The target is the bacterial small ribosomal subunit protein uS9.

Target sequence: MKYYGTGRRKSAVAKVWLVPGQGKITINKKDASDYFGRKVLEVLIQQPFEQTETLGKYDVIAQVSGGGISGQAGAVRHGIARALLEVDTEFRIPLKRAGFLTRDPRVKERRKYGLKKARKAPQFSKR

Starting minibinder sequence: QPISENKFLNMYATYLDRSLRVAQGEPDPAADPGADPDADEDEKEVLPLPLTPEVEAEFEREFEELLERRARRAQ

The predicted pose of the binder on its target:
């Protein structure tokens, strides 16, 4: 049984298939670690599985194109989330709450004071 | 107050994409910070950051802590 979803982020597009398996992720015929080259991107695409407590239960086969590497990872995440809705419609609540079902998270906000904090290094404040 | 895991992952991914593009000879998006009116809040926070080993080390340190927190949560 294959579950299918498409995902988009900016100009990146992903076609995603989920197959019951052991958590293997293949992107454009390469292992996800080889394709993205950075662990953070691998973790990012797996977020929908964490929100639905399905980590390790599905293999992912994805075809991505367009955009940059972060956009492609976002597109894959979006496609996985949509494919999970085919697995179980009750996954919609946690996936929507986490924000993984929207392709366009743009927030058009005009802040007259935001410039004051531009140009500073971020403080992750947690050590 | 901790930064959310989702926000952090989006920021780190954006930083890496920016770093890769500059390394490939593309213009640094930070040179024109108003060029993408569709940039989300996470992208806007990353654009002012210098592309330096020190900043990348901060992202990596926080990422390792994120992985440790996630491992504890899975128990």
């Amino acid at each position: 049984m294959k579950y299918y979803g498409t995902g988009r982020r900016k100009s990146a597009v992903a076609k995603v298939w989920l197959v019951p398996g052991q958590g293997k992720i293949t992107i454009n015929k390469k292992d996800a670690s080889d394709y993205f080259g950075r662990k953070v991107l691998e973790v990012l695409i797996q977020q929908p599985f964490e929100q639905t407590e399905t980590l390790g239960k599905y293999d992912v086969i994805a075809q991505v194109s367009g955009g940059g590497i972060s956009g492609q990872a976002g597109a894959v995440r979006h496609g996985i989330a949509r494919a999970l809705l085919e697995v179980d419609t009750e996954f919609r609540i946690p996936l929507k709450r986490a924000g993984f079902l929207t392709r366009d998270p743009r927030v058009k906000e005009r802040r007259k004071y935001g410039l004051k904090k531009a140009r500073k290094a971020p403080q992750f404040s947690k050590r | 107050q901790p930064i959310s895991e989702n926000k952090f992952l989006n920021m780190y991914a954006t930083y890496l994409d920016r770093s890769l593009r500059v390394a490939q000879g593309e213009p640094d998006p930070a040179a024109d910070p108003g060029a993408d009116p569709d940039a989300d809040e996470d992208e806007k926070e990353v654009l002012p950051l210098p592309l330096t080993p020190e900043v990348e080390a901060e992202f990596e340190r926080e990422f390792e802590e994120l992985l440790e927190r996630r491992a504890r949560r899975a128990q």

All structures and binding outcomes here are model predictions, and experiments might show something different.

Trial 1 changes binder Gly25 to Pro, Leu49 to Val and Glu62 to Gln. In the loops, Gly25 has no stable target contact and Leu49 rests on target Pro122, while Glu62 in helix 3 lies against target Phe124. The variant greatly underperforms the starting design in silico and is dropped. It cannot be placed reliably on the target, so the contacts do not reveal which replacement is responsible.

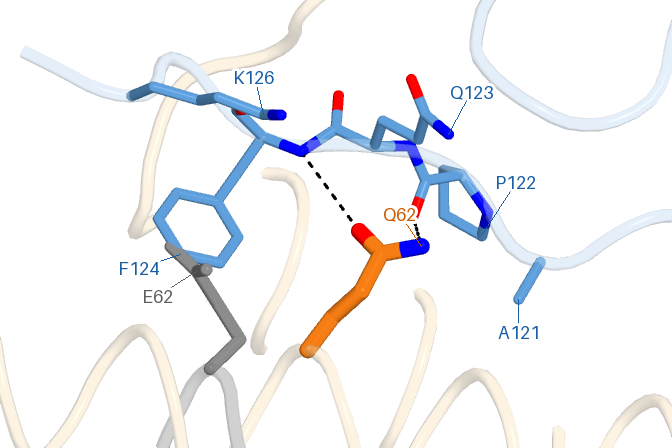
Binder Glu62 to Gln beside target Pro122, Gln123 and Phe124, with the old side chain gray, the new one orange and target residues blue. Only one of the repeated predictions is pictured each time, with dashes for its possible hydrogen bonds; the description keeps to bonds found in a majority of the models.

Trial 2 changes Ser19 to Val at a helix 1 position with no lasting target contact. In silico, the variant performs about as well as the parent sequence, which is retained. Valine also stays off the target, and binder Asp17 loses contacts with target Gly68, Ile69 and Ser70 at little apparent cost.

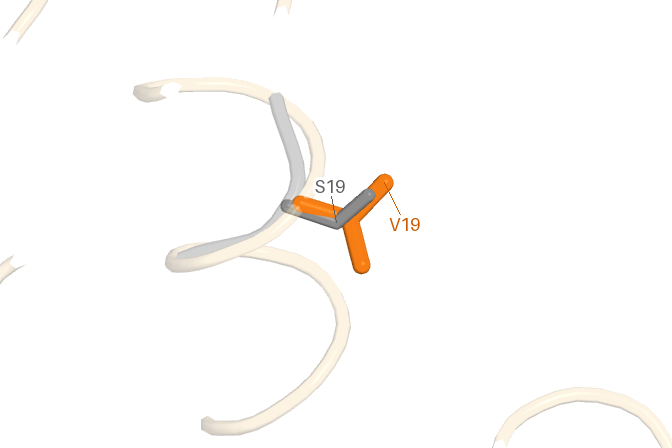
Binder Ser19 to Val, with no target residue near enough to draw.

Trial 3 combines Ala13 to His and Leu20 to Glu in helix 1 with Pro48 to Arg in helix 2. Ala13 grazes target Leu41, Leu44 and Ser70, Leu20 grazes target Ile69, and Pro48 sits against target Ala118. This combination outperforms the parent sequence in silico, and all three replacements are carried forward. In a shifted pose, His13 fits against target Arg9, Leu44 and Ser70 and hydrogen-bonds to the Ser70 backbone. Glu20 hydrogen-bonds to target Ser70 and the backbone of Ile69 and Ser70, while Arg48 finds no steady partner. Polar anchoring of helix 1 probably outweighs the contacts lost elsewhere, although this trial isolates no single replacement.

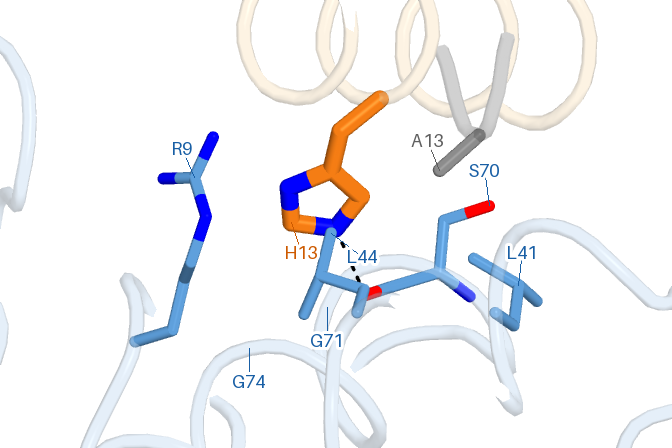
Binder Ala13 to His among target Arg9, Leu41, Leu44 and Ser70.

Trial 4 changes Leu67 to Val in helix 3, where the leucine only brushes target Lys39 and Val43. The result is level with the parent sequence in silico and is not adopted. The shorter valine has no regular target contact, suggesting that this marginal packing contributes little.

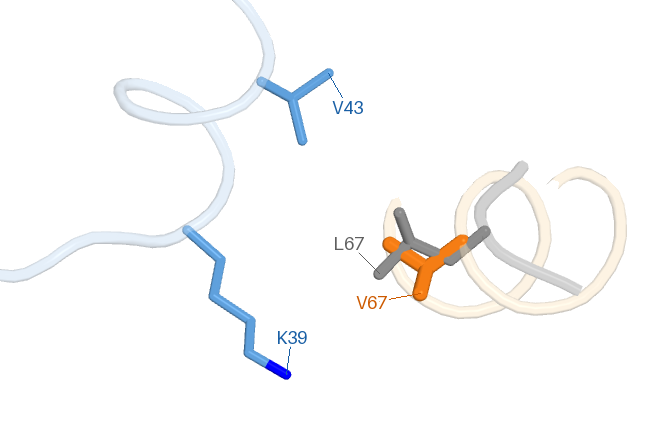
Binder Leu67 to Val near target Lys39 and Val43.

Trial 5 changes Phe8 to Ala, Glu41 to Ser and Phe63 to Ala, in helices 1, 2 and 3 respectively. Phe8 contacts target Phe124, Glu41 meets target Arg111, and Phe63 covers target Lys39, Val40 and Val43. The variant underperforms by a wide margin in silico. Ala8 still reaches target Phe124, but Ala63 loses target Val43 and Ser41 merely skims target Leu115. The pose shifts, and binder Phe59 leaves target Phe124. Reduced aromatic packing is a plausible cause, though the three effects cannot be separated.

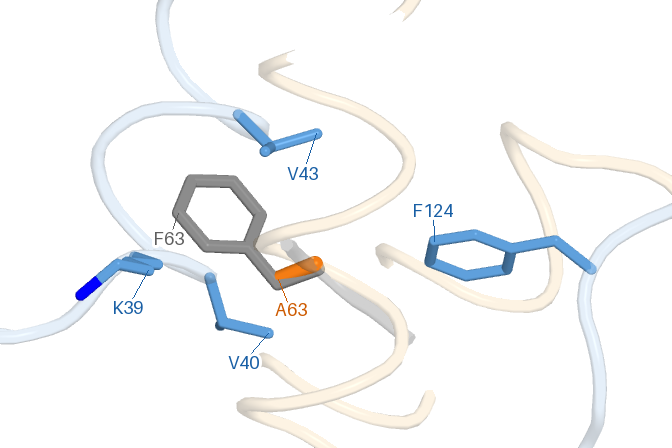
Binder Phe63 to Ala with target Lys39, Val40, Val43 and Phe124.

Trial 6 changes Gln1 to Glu, His13 to Ala and Glu62 to Met. The terminal Gln1 has no fixed partner, His13 engages target Arg9, Leu44 and Ser70, and Glu62 touches target Phe124. Together, the replacements underperform the parent sequence in silico. Glu1 remains free and Met62 keeps the contact with target Phe124, but Ala13 scarcely reaches the target, and binder Glu20 loses its hydrogen bonds as the pose moves. Removal of the histidine is the likeliest cause, though it is not isolated here.

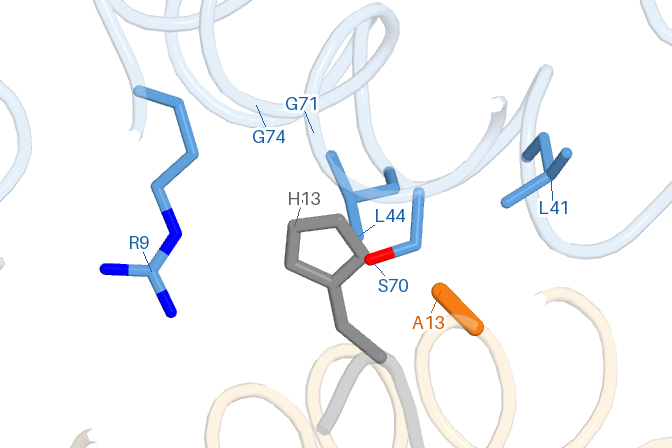
Binder His13 to Ala beside target Arg9, Leu41, Leu44 and Ser70.

Trial 7 changes Ile3 to Met, Leu9 to Gln and Leu16 to Glu. Loop residue Ile3 has no stable contact in the parent sequence, whereas in helix 1 Leu9 lies against target Val43 and Gln47 and Leu16 against target Arg38. In silico, the variant underperforms severely. No dependable bound arrangement emerges. Making both leucines polar may disrupt the helix's hydrophobic binding face, but no individual replacement can be blamed.

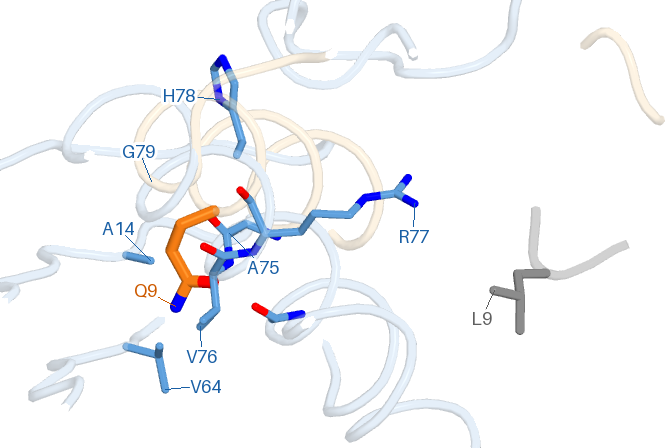
Binder Leu9 to Gln, overlaid on the parent pose, with target residues including Gln72, Ala75, Val76 and Arg77.

Trial 8 changes His13 to Ala alone, removing the ring that meets target Arg9, Leu44 and Ser70. The variant underperforms the parent sequence in silico. Alanine makes only glancing contacts, and in the shifted pose binder Glu20 loses its hydrogen bonds to the backbone of target Ile69 and Ser70. Gains elsewhere, including a salt bridge from binder Asp40 to target Arg9, do not compensate. Histidine therefore appears both to fill this site and to help position Glu20.

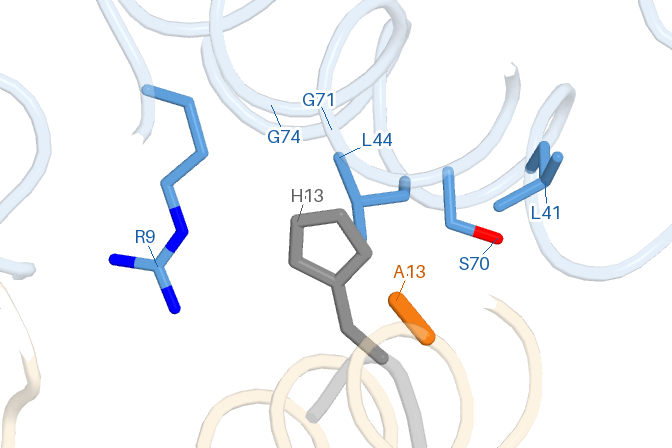
Binder His13 to Ala with target Arg9, Leu44, Ser70 and Gly71.

Trial 9 changes Lys7 to Gly and Asp17 to Glu in helix 1, along with Glu62 to Val. Lys7 lightly touches target Glu109, Asp17 skims target Lys10, Ser70 and Gly71, and Glu62 rests on target Phe124. Performance in silico is essentially unchanged, so the parent sequence stays. The longer Glu17 forms a salt bridge with target Arg9 and meets Ser70, while Val62 spreads over target Pro122, Gln123 and Phe124. Gly7 has no steady contact, and glycine's tendency to destabilize helices may offset these additions.

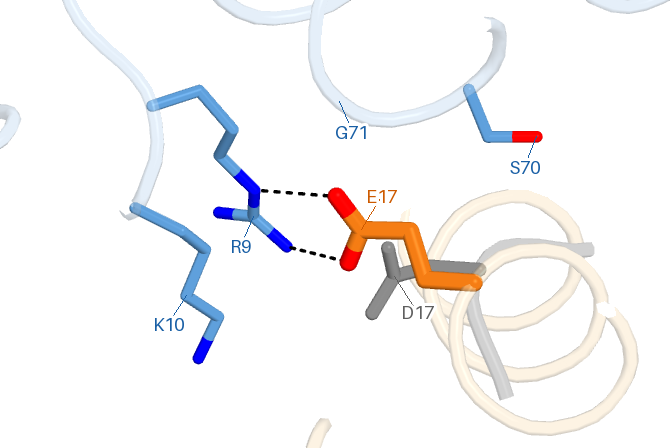
Binder Asp17 to Glu near target Arg9, Lys10, Ser70 and Gly71.

Trial 10 changes Leu16 to Gln, where helix 1 leans on target Arg38. This replacement underperforms in silico. Glutamine still contacts that arginine, but the pose shifts, binder Asn6 loses target Gln47, Ala98 and Phe100, and binder Glu5 approaches the similarly charged target Glu50. A nonpolar side chain against the arginine's aliphatic stem may seat the helix better.

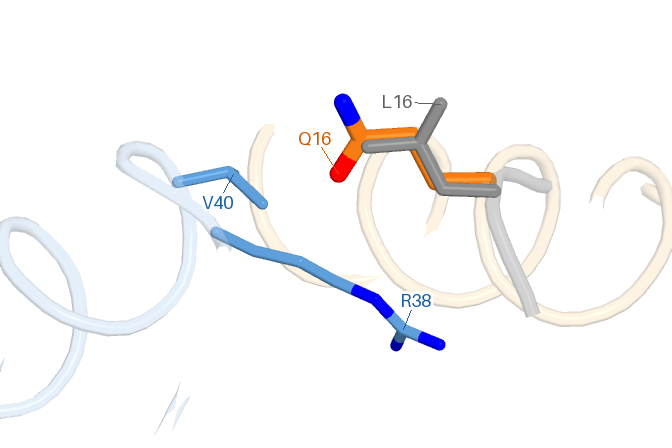
Binder Leu16 to Gln beside target Arg38 and Val40.

Trial 11 changes Gln1 to Tyr at the binder's amino terminus, which has no persistent target contact. The parent sequence outperforms this variant in silico. Tyrosine finds no steady partner either, and the contacts do not explain the decline.

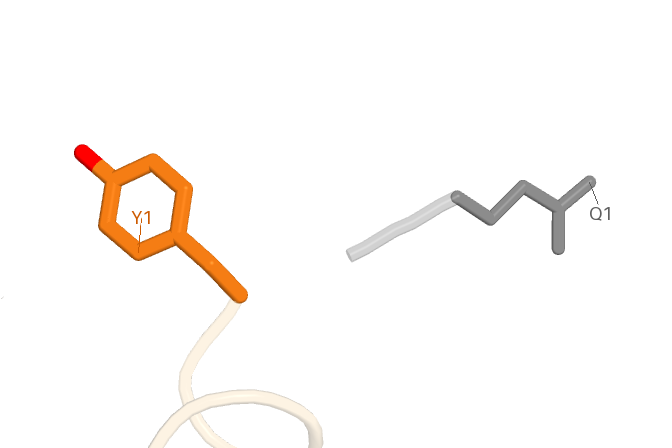
Binder Gln1 to Tyr, with no target residue within drawing range.

Trial 12 changes Glu41 to Ile and Glu45 to Asp in helix 2, and Leu67 to Arg in helix 3. Glu41 lies against target Arg111, Glu45 grazes target Leu115, and Leu67 grazes target Lys39 and Val43. The variant strongly underperforms in silico, and its position on the target is uncertain. Removing an acid near target Arg111 or adding a positive charge near target Lys39 could be unfavorable, but neither idea is tested separately.

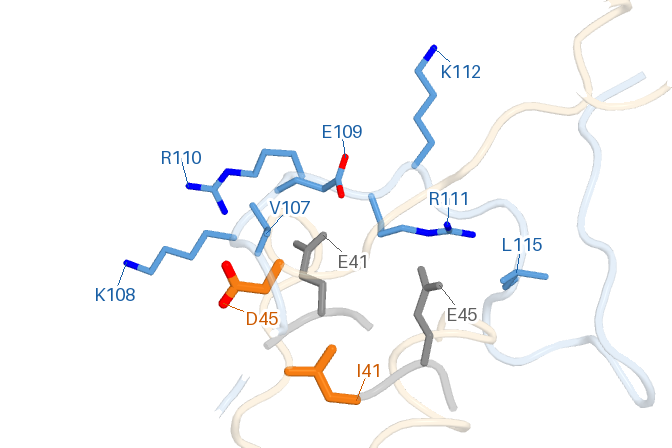
Binder Glu41 to Ile and Glu45 to Asp, overlaid on the parent pose, near target Glu109, Arg111 and Leu115.

Trial 13 changes Pro37 to Leu at a loop position with no consistent target contact. The variant outperforms the parent sequence in silico and takes its place. Leu37 rests against target Arg106, and a shift in pose brings binder Ile3 against target Ser125. Leucine probably supplies nonpolar packing along the arginine side chain, and releasing proline's backbone constraint may also help.

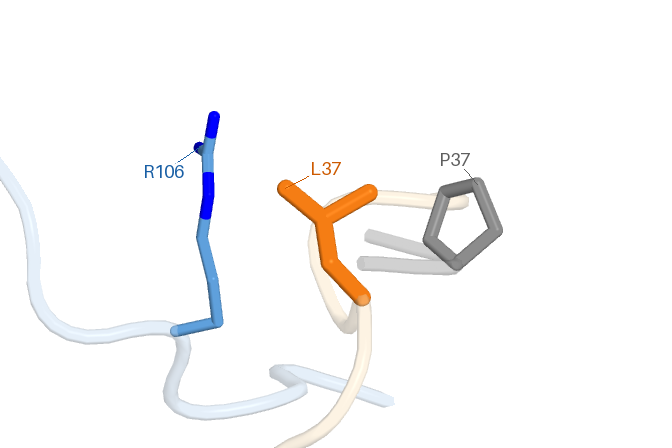
Binder Pro37 to Leu beside target Arg106.

Trial 14 changes Glu20 to Ala in helix 1. The glutamate sits against target Gly68 and Ile69 and hydrogen-bonds to target Ser70 and the backbone of Ile69 and Ser70. In silico, the replacement underperforms heavily. The binder adopts a different pose in which Ala20 only brushes target Arg38, suggesting that the lost hydrogen bonds help set its orientation.

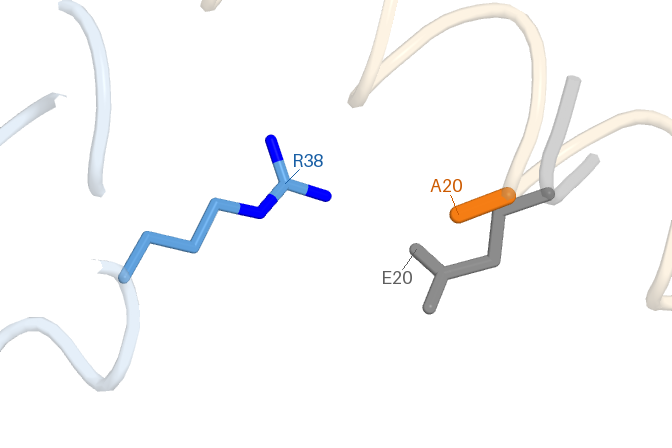
Binder Glu20 to Ala near target Arg38.

Trial 15 changes Asp38 to Glu in a binder loop, where the aspartate makes slight contact with target Arg106. The variant roughly matches the parent sequence in silico and is not kept. Glu38 has no stable partner, and binder Glu20 loses its packing against target Gly68, so neither lost contact appears essential.

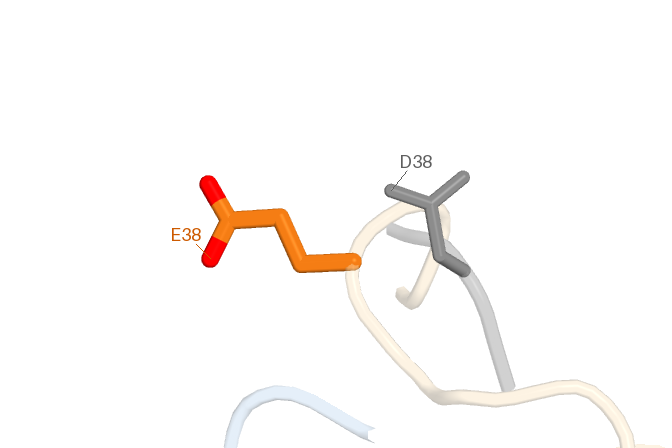
Binder Asp38 to Glu, with no target residue close enough to show.

Trial 16 changes Glu20 to Phe, exchanging the carboxylate that hydrogen-bonds to target Ile69 and Ser70 for an aromatic ring. The variant greatly underperforms the parent sequence in silico. Phe20 still lies against target Ile69 but makes none of those hydrogen bonds. Together with the alanine result, this implies that the site needs a hydrogen-bond acceptor and that bulk is no substitute.

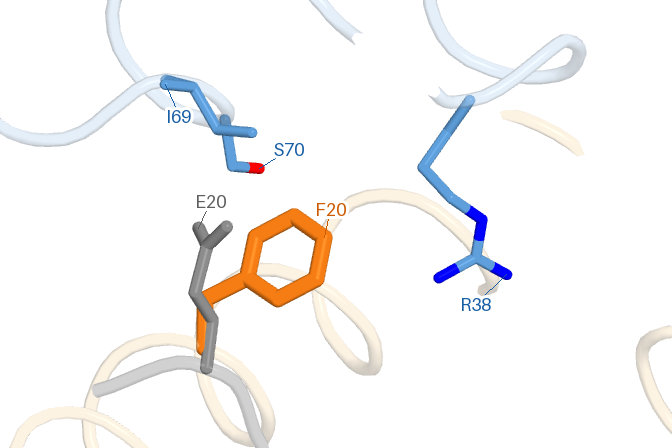
Binder Glu20 to Phe with target Arg38, Ile69 and Ser70.

The best design comes from trial 13 and carries Ala13 to His, Leu20 to Glu, Pro37 to Leu and Pro48 to Arg. It far outperforms the starting design in silico, and its interface is predicted with confidence.

Final sequence: QPISENKFLNMYHTYLDRSERVAQGEPDPAADPGADLDADEDEKEVLRLPLTPEVEAEFEREFEELLERRARRAQ

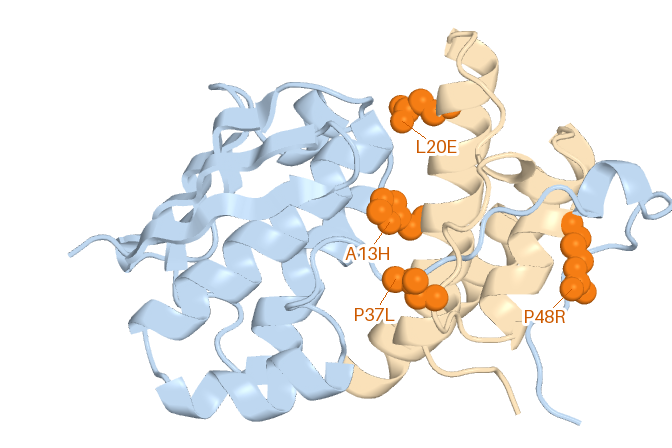
The final complex, with the target pale blue, the binder pale orange and side chains that differ from the start as orange spheres.

The predictions favor a binder whose helix 1 is anchored around target Ile69 and Ser70, with binder Glu20 accepting hydrogen bonds and binder His13 providing a polar ring that both packs and hydrogen-bonds. They also favor leucine at binder positions 16 and 37, against target Arg38 and Arg106 respectively. Hydrophobic coverage completes the modelled interface: binder Leu9 and Phe63 around target Val43, binder Phe8 and Phe59 on target Phe124, and binder Leu49 on target Pro122. Support for these latter positions comes only from contacts and combined replacements.

Binder positions 19 and 67 tolerate valine and position 38 tolerates glutamate, without predicted gain. Binder Arg48 has no demonstrated benefit of its own and ends up near the like-charged target Lys116. The predictions argue against alanine at binder position 13, alanine or phenylalanine at 20, a polar residue at 16 and tyrosine at 1, and more tentatively against shrinking the interface aromatics or removing the acid at 41.